Changing a minibinder against a Bacteroidota sulfotransferase family protein

Target sequence: MNVFILCTGRCGSMSISRACKELDNYTSGHETRITKLGDERINFPENHIEADNRLAWFLGRLDEKYGNNAFYVHLTRDTNKTAQSYNIRWQHVGSILKAYTQGILTTPYQIINPSERIKYSLDYCETIDANIKHFLKDKDKKCTIALESLEEDFLKFWDLIGAKEIRIRHY

Starting binder sequence: DDDDDDDDDDDDDDDDLVEAAKSMIRRLKKKYRKAKKSGNPKGAKKLLSVLKFVSIFLRLLRAAA

All structures here are computed models, so read every effect on binding as a prediction, not a measurement.

1. Predicted binding by the K31R mutant surpasses that of the starting design. In the binder's first helix, K31 lies against target E151 and forms a salt bridge with it. Arginine keeps both interactions and also reaches target L155, while binder V54 comes into contact with target F154. The longer side chain probably helps by covering a hydrophobic neighbor without giving up the charge pair. This mutant becomes the working design.

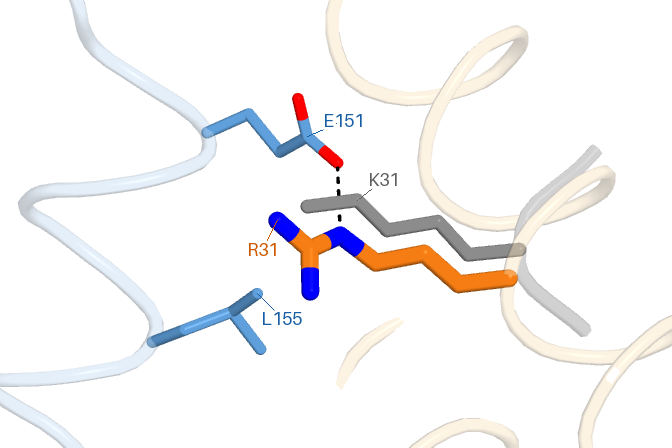
K31R beside target E151 and L155, with the old side chain in gray, the new one in orange and target residues in blue. In every panel, a dashed line is a polar contact in that particular model; the discussion ignores those that don't recur across predictions.

2. After A20L/K29R, modeled binding of the target deteriorates sharply. Both changes fall in the first helix, where A20 rests against target L147 and K29 has no consistent partner. The mutant cannot be placed reliably on the target. Leucine may crowd a space suited to alanine, but the two effects cannot be separated, and neither change is kept.

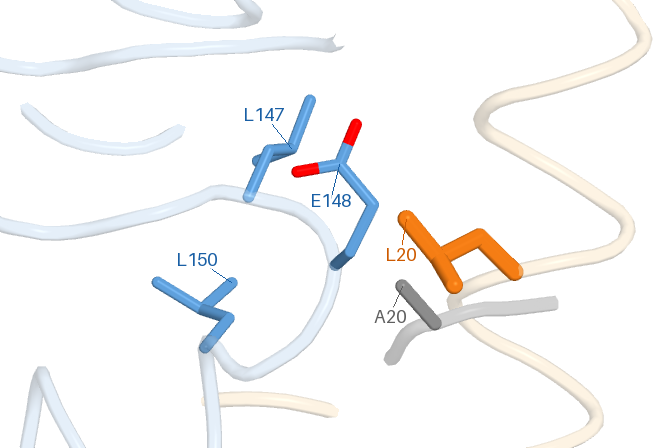
A20L with target L147, E148 and L150.

3. For the K46R/L60N mutant, predicted affinity declines steeply. In the second helix, K46 touches target W158 and pairs with target D159, while L60 covers target R18 and A19. No dependable binding mode emerges. Arginine preserves the charge, whereas asparagine puts a short polar group in place of a hydrophobic one, making L60N the likelier cause. The working design stays as it is.

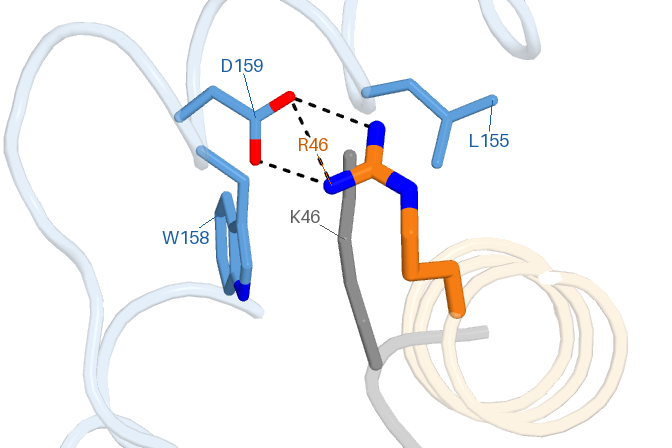
K46R with target L155, W158 and D159.

4. Modeling suggests that, upon D1E/K46P, the binder loses much of its affinity. D1, at the tip of the binder's acidic N-terminal tail, has no lasting contact with the target. Proline at 46 removes the charge that pairs with target D159 and tends to disrupt a helix. Either could matter, though the modeled complex is too uncertain to tell. Both changes are dropped.

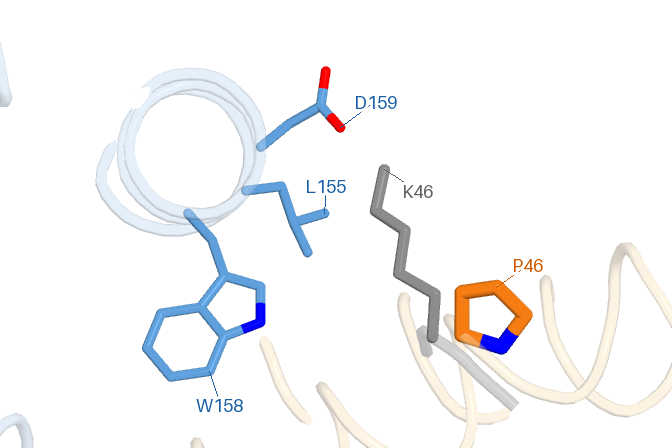
K46P with target L155, W158 and D159.

5. Predicted binding by the D1E/L17D mutant trails far behind that of the working design. L17, near the start of the first helix, makes a hydrophobic contact with target L147. Aspartate would put a charge against that nonpolar side chain, a plausible cost. However, the mutant has no trustworthy placement and also carries D1E, so the cause is unresolved. It is set aside.

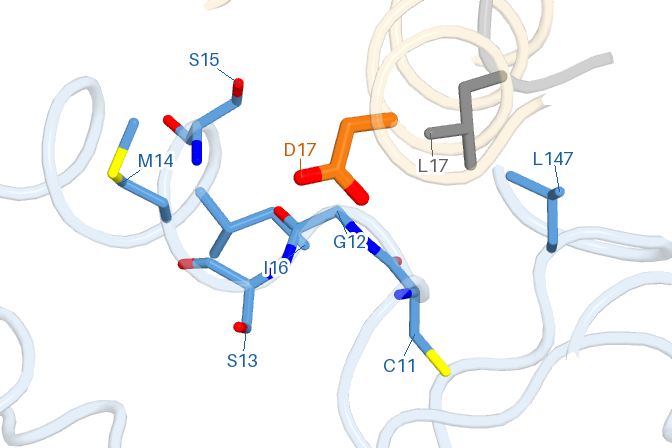
L17D, laid onto the earlier design's pose, with target C11, G12, S15, I16 and L147 among the residues drawn.

6. With D1E/D10E, computed binding of the target deteriorates greatly. Each change lengthens a tail side chain by one carbon and preserves its charge. Binder D10 only grazes target M14 and H30, and the mutant settles into no convincing position. These sparse contacts do not explain so large a loss, and neither change is adopted.

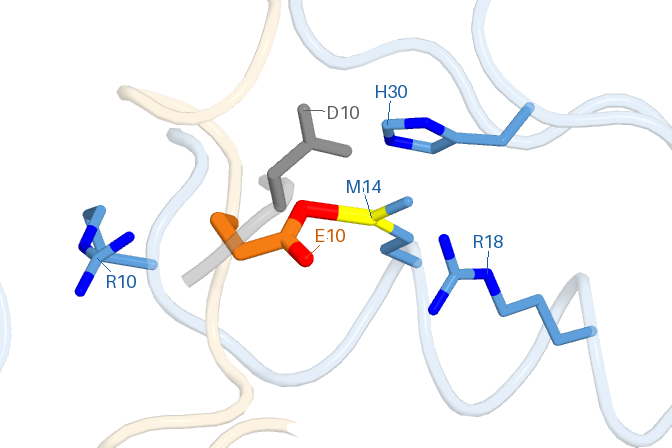
D10E with target R10, M14, R18 and H30.

7. For the D6S/D13E mutant, expected affinity falls a long way. In the binder's tail, D6 just brushes target H92, and D13 forms a salt bridge with target R10. Serine removes a charge, while glutamate could in principle keep the bridge. The model finds no reliable arrangement for the complex, leaving the reason unclear. The working design is unchanged.

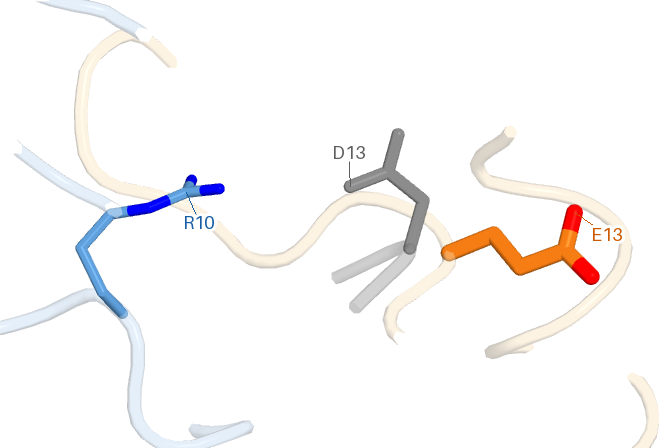
D13E with target R10.

8. The models suggest that, upon K46R/S49N, the binder gains affinity. R46 keeps the salt bridge with target D159 but gives up the contact with target W158. One helical turn along, N49 touches W158 as serine did, and it also meets target E165 and hydrogen-bonds to the backbone of target K164. Binder F57 gains contact with target F154 as binder V50 loses it. The amide's extra reach is a reasonable explanation, although neither change is tested alone. Both are carried forward, and the tolerance of R46 here casts further suspicion on L60N in mutant 3.

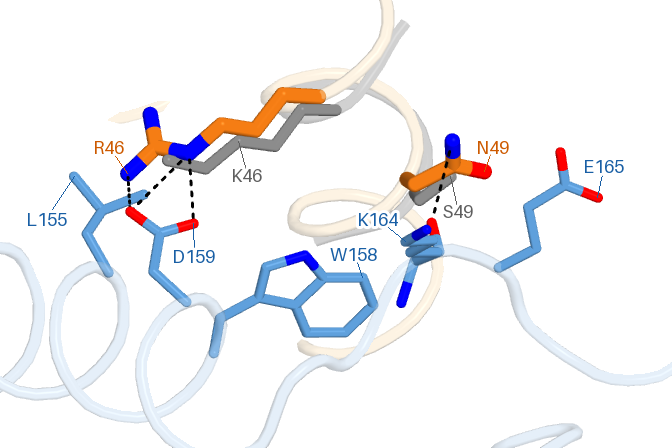
S49N and K46R with target L155, W158, D159, K164 and E165.

9. Predicted binding by the A20L/L60N mutant falls well short of that of the working design. L20 touches target E148 as well as L147, while N60 retains only target R18 from the S15, R18 and A19 patch that leucine covered. The binder shifts: its D8 finds new partners, but its L17 leaves target L147 and its M24 leaves target F154. Crowding at 20, lost hydrophobic cover at 60, or both could be responsible. Each change has now appeared in two mutants with large predicted losses, and neither is kept.

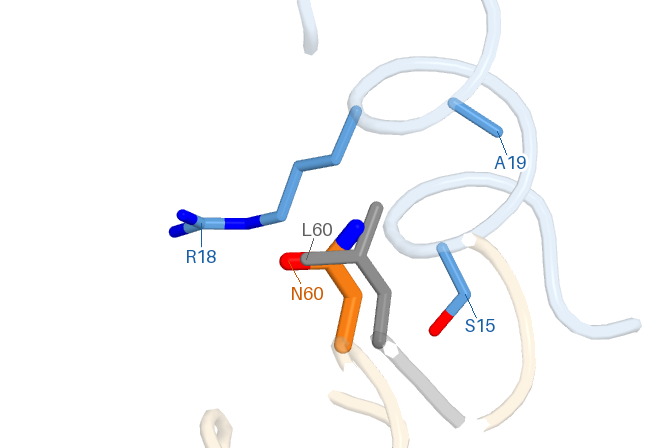
L60N with target S15, R18 and A19.

10. After D10E/L60F, modeled binding of the target improves greatly. At binder position 10, hydrogen bonds to target S13 and the backbone of target R10 give way to a salt bridge with target R89. F60 lies against target S15 and R18, though it lacks leucine's contact with A19. Binder L61 gains a backbone hydrogen bond to S15, binder L17 reaches target R77, and binder N49 moves its hydrogen bond from target K164 to the backbone of I166. A broad aromatic ring suits the long arm of an arginine and may help seat this end of the helix, but the new salt bridge could also contribute. Both changes join the working design.

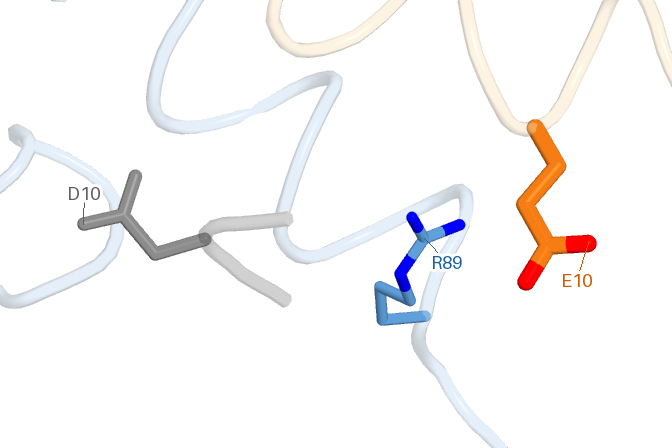
D10E with target R89, the old binder laid onto the new pose.

11. For the A21G mutant, predicted affinity drops steeply. Position 21 in the first helix makes only glancing contact with target L150 as either residue, and binder D16 even gains a salt bridge with target K81. The contacts therefore do not account for the loss. Alanine favors a helix much more than flexible glycine does, so the change may loosen the structure that presents the binding side chains. Alanine stays.

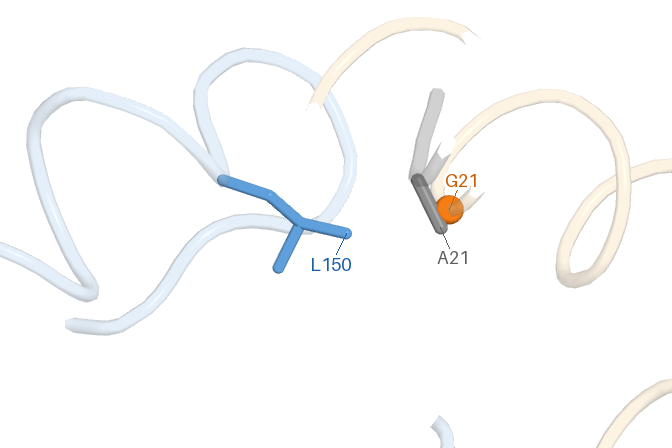
A21G with target L150.

12. Modeling indicates that, upon F57W/L61A, the binder loses a great deal of affinity. In the second helix, F57 contacts target S15, I16 and F154. Tryptophan keeps S15 and I16 and adds a hydrogen bond to S15, but trades F154 for target L150. A61 scarcely reaches S15 and lacks the backbone hydrogen bond that L61 made there. Binder L17 also parts from target R77, and binder N49 loses its bond to target I166. An oversized ring, an undersized neighbor or both may spoil the fit, and the mutant is discarded.

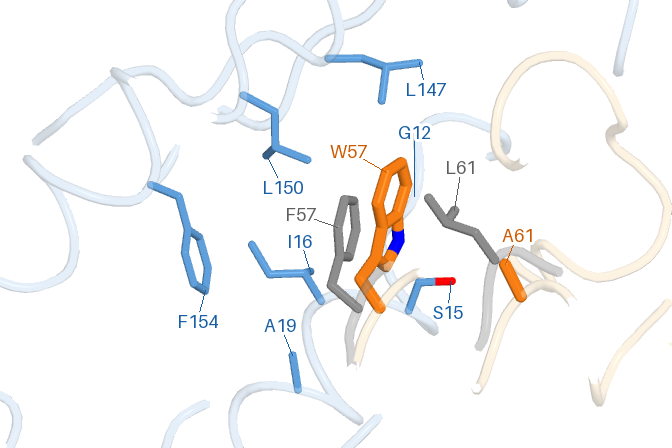
F57W and L61A with nearby target residues, including S15, I16, L150 and F154.

13. Computed binding by the L17E/F57L mutant is far weaker than that of the working design. The binder adopts a different pose. E17 forms a salt bridge with target R77 and touches target K81, but it loses target L147 and sits near the like charge of target E148. L57 contacts L147 in place of target S15, I16 and F154. The new charge pair apparently cannot make up for the disturbed hydrophobic contacts, though each change's share is unknown. Neither is retained.

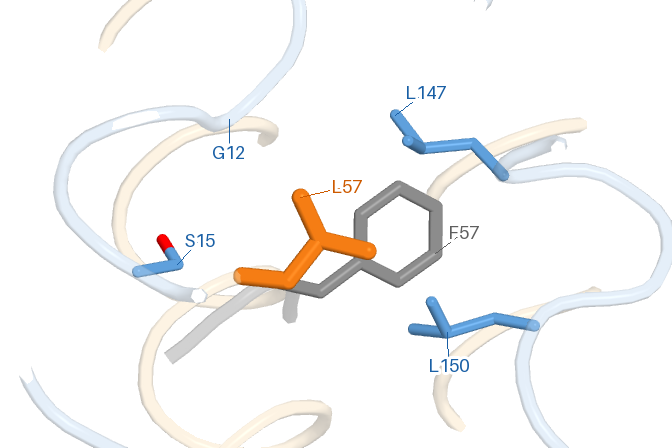
F57L with target G12, S15, L147 and L150, the old binder laid onto the new pose.

14. With E10D/V54A, predicted binding of the target improves. Restoring aspartate at binder position 10 removes the salt bridge with target R89 and leaves no stable contact there. In the second helix, A54 touches target F154 as valine did, while binder R27 loses its salt bridge with target E151. The contacts offer no clear reason for the gain, although alanine is smaller and more favorable in a helix than branched valine. Since E10 proves dispensable here, L60F looks the likelier source of the gain in mutant 10. This mutant becomes the working design.

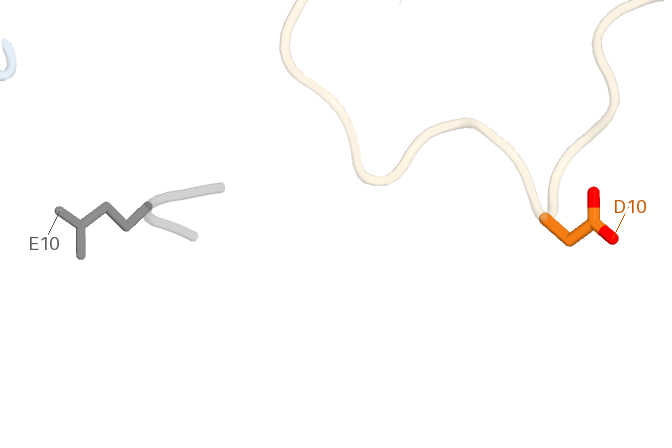
E10D, with the old binder laid onto the new pose and no target residue close enough to draw.

15. For the D16E/R27K mutant, expected affinity holds steady. At the start of the first helix, E16 keeps aspartate's salt bridge with target R77 and turns the contact with target K81 into a salt bridge too. K27 lies against target E151 just as arginine did. Both changes preserve charge, which may be why the pair is tolerated. With no clear advantage, they are not carried forward.

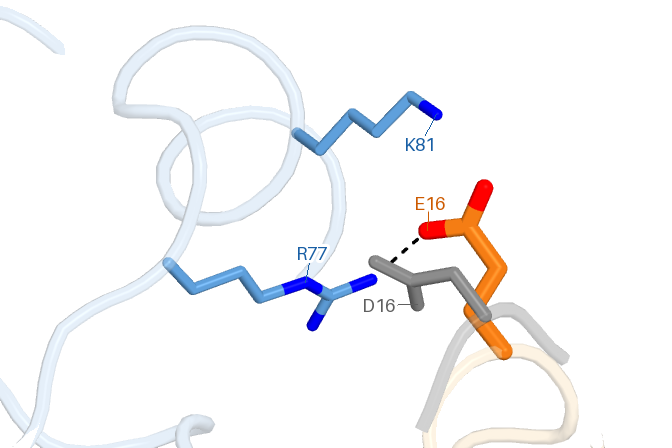
D16E with target R77 and K81.

16. The models indicate that, upon D16N/A21L, the binder loses much of its affinity. Neutral N16 still touches target K81 but has no salt bridge with target R77. L21 makes fuller contact with target L150 than alanine did. Farther along, binder R27 regains its bridge with target E151, but binder R31 loses its close fit against E151 and L155, and binder F53 leaves target F157. The missing charge may be costly, or the leucine may nudge the helices out of place. Both changes are dropped.

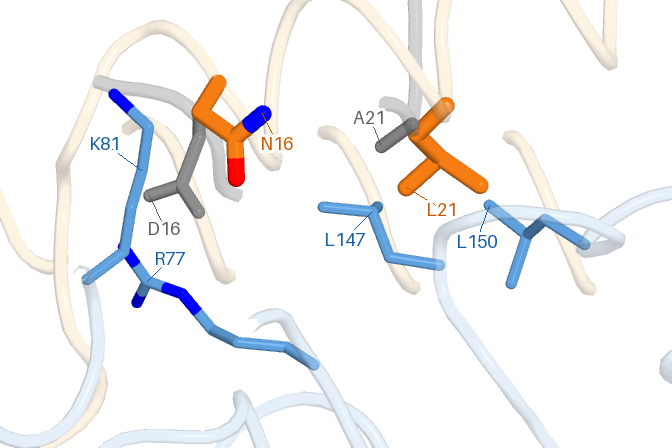
D16N and A21L with target R77, K81, L147 and L150.

17. Predicted binding by the D11I/M24A mutant resembles that of the working design. In the tail, D11 has no regular partner, whereas I11 makes a backbone hydrogen bond to target R10. In the first helix, A24 keeps methionine's contacts with target L150 and E151 but cannot reach F154. Binder V50 now touches F154 and binder F57 touches L150, so neighbors may be compensating for the smaller side chain. The working design is retained.

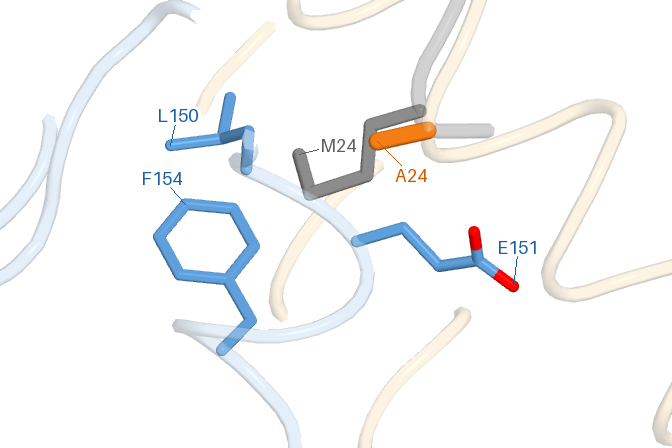
M24A with target L150, E151 and F154.

The best design overall is mutant 14, which carries K31R/K46R/S49N/V54A/L60F. It has a confidently modeled interface and is predicted to bind far better than the starting design.

Final binder sequence: DDDDDDDDDDDDDDDDLVEAAKSMIRRLKKRYRKAKKSGNPKGAKRLLNVLKFASIFLRFLRAAA

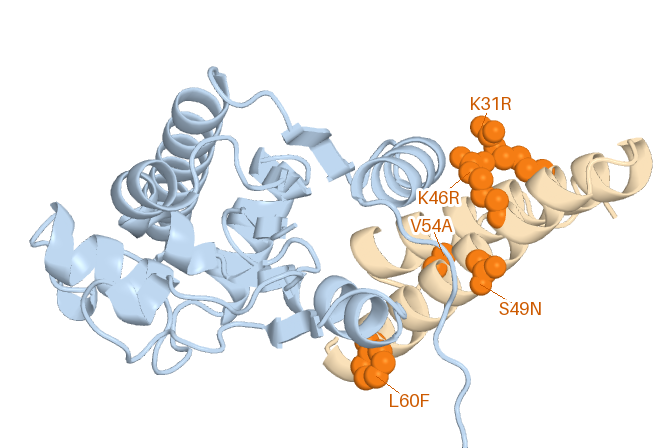
The final complex, with the target in pale blue, the binder in pale orange and the side chains that differ from the start as orange spheres.

For this target, the predictions favor two helices that cover a largely hydrophobic surface, with polar contacts around its rim. Binder F53, never changed here, sits at the center against target A19, C20, L23, F154, F157, W158 and I166, with binder L28 and V50 covering nearby L155. The best models keep leucine at 17 against target L147, phenylalanine at 57 against target S15, I16 and F154, and an aromatic ring at 60 over target S15 and R18, followed by leucine at 61. Alanine suits binder positions 20, 21 and 54, and appears tolerable at 24.

At the rim, the predictions favor an acid at binder position 16 for target R77, arginine at 31 for target E151 and L155, a positive charge at 46 for target D159, and asparagine at 49 to reach the backbone of the target's K164–I166 loop. The first fifteen residues of the binder make no consistent contacts in the final model, so apparent gains there deserve caution.

The predictions argue against glycine at 21, proline at 46, an acid at 17, asparagine at 16 or 60, leucine at 20 or 21, and resizing the side chains at 57 and 61. Of these, only A21G is tested alone, so the other warnings are inferences from paired changes.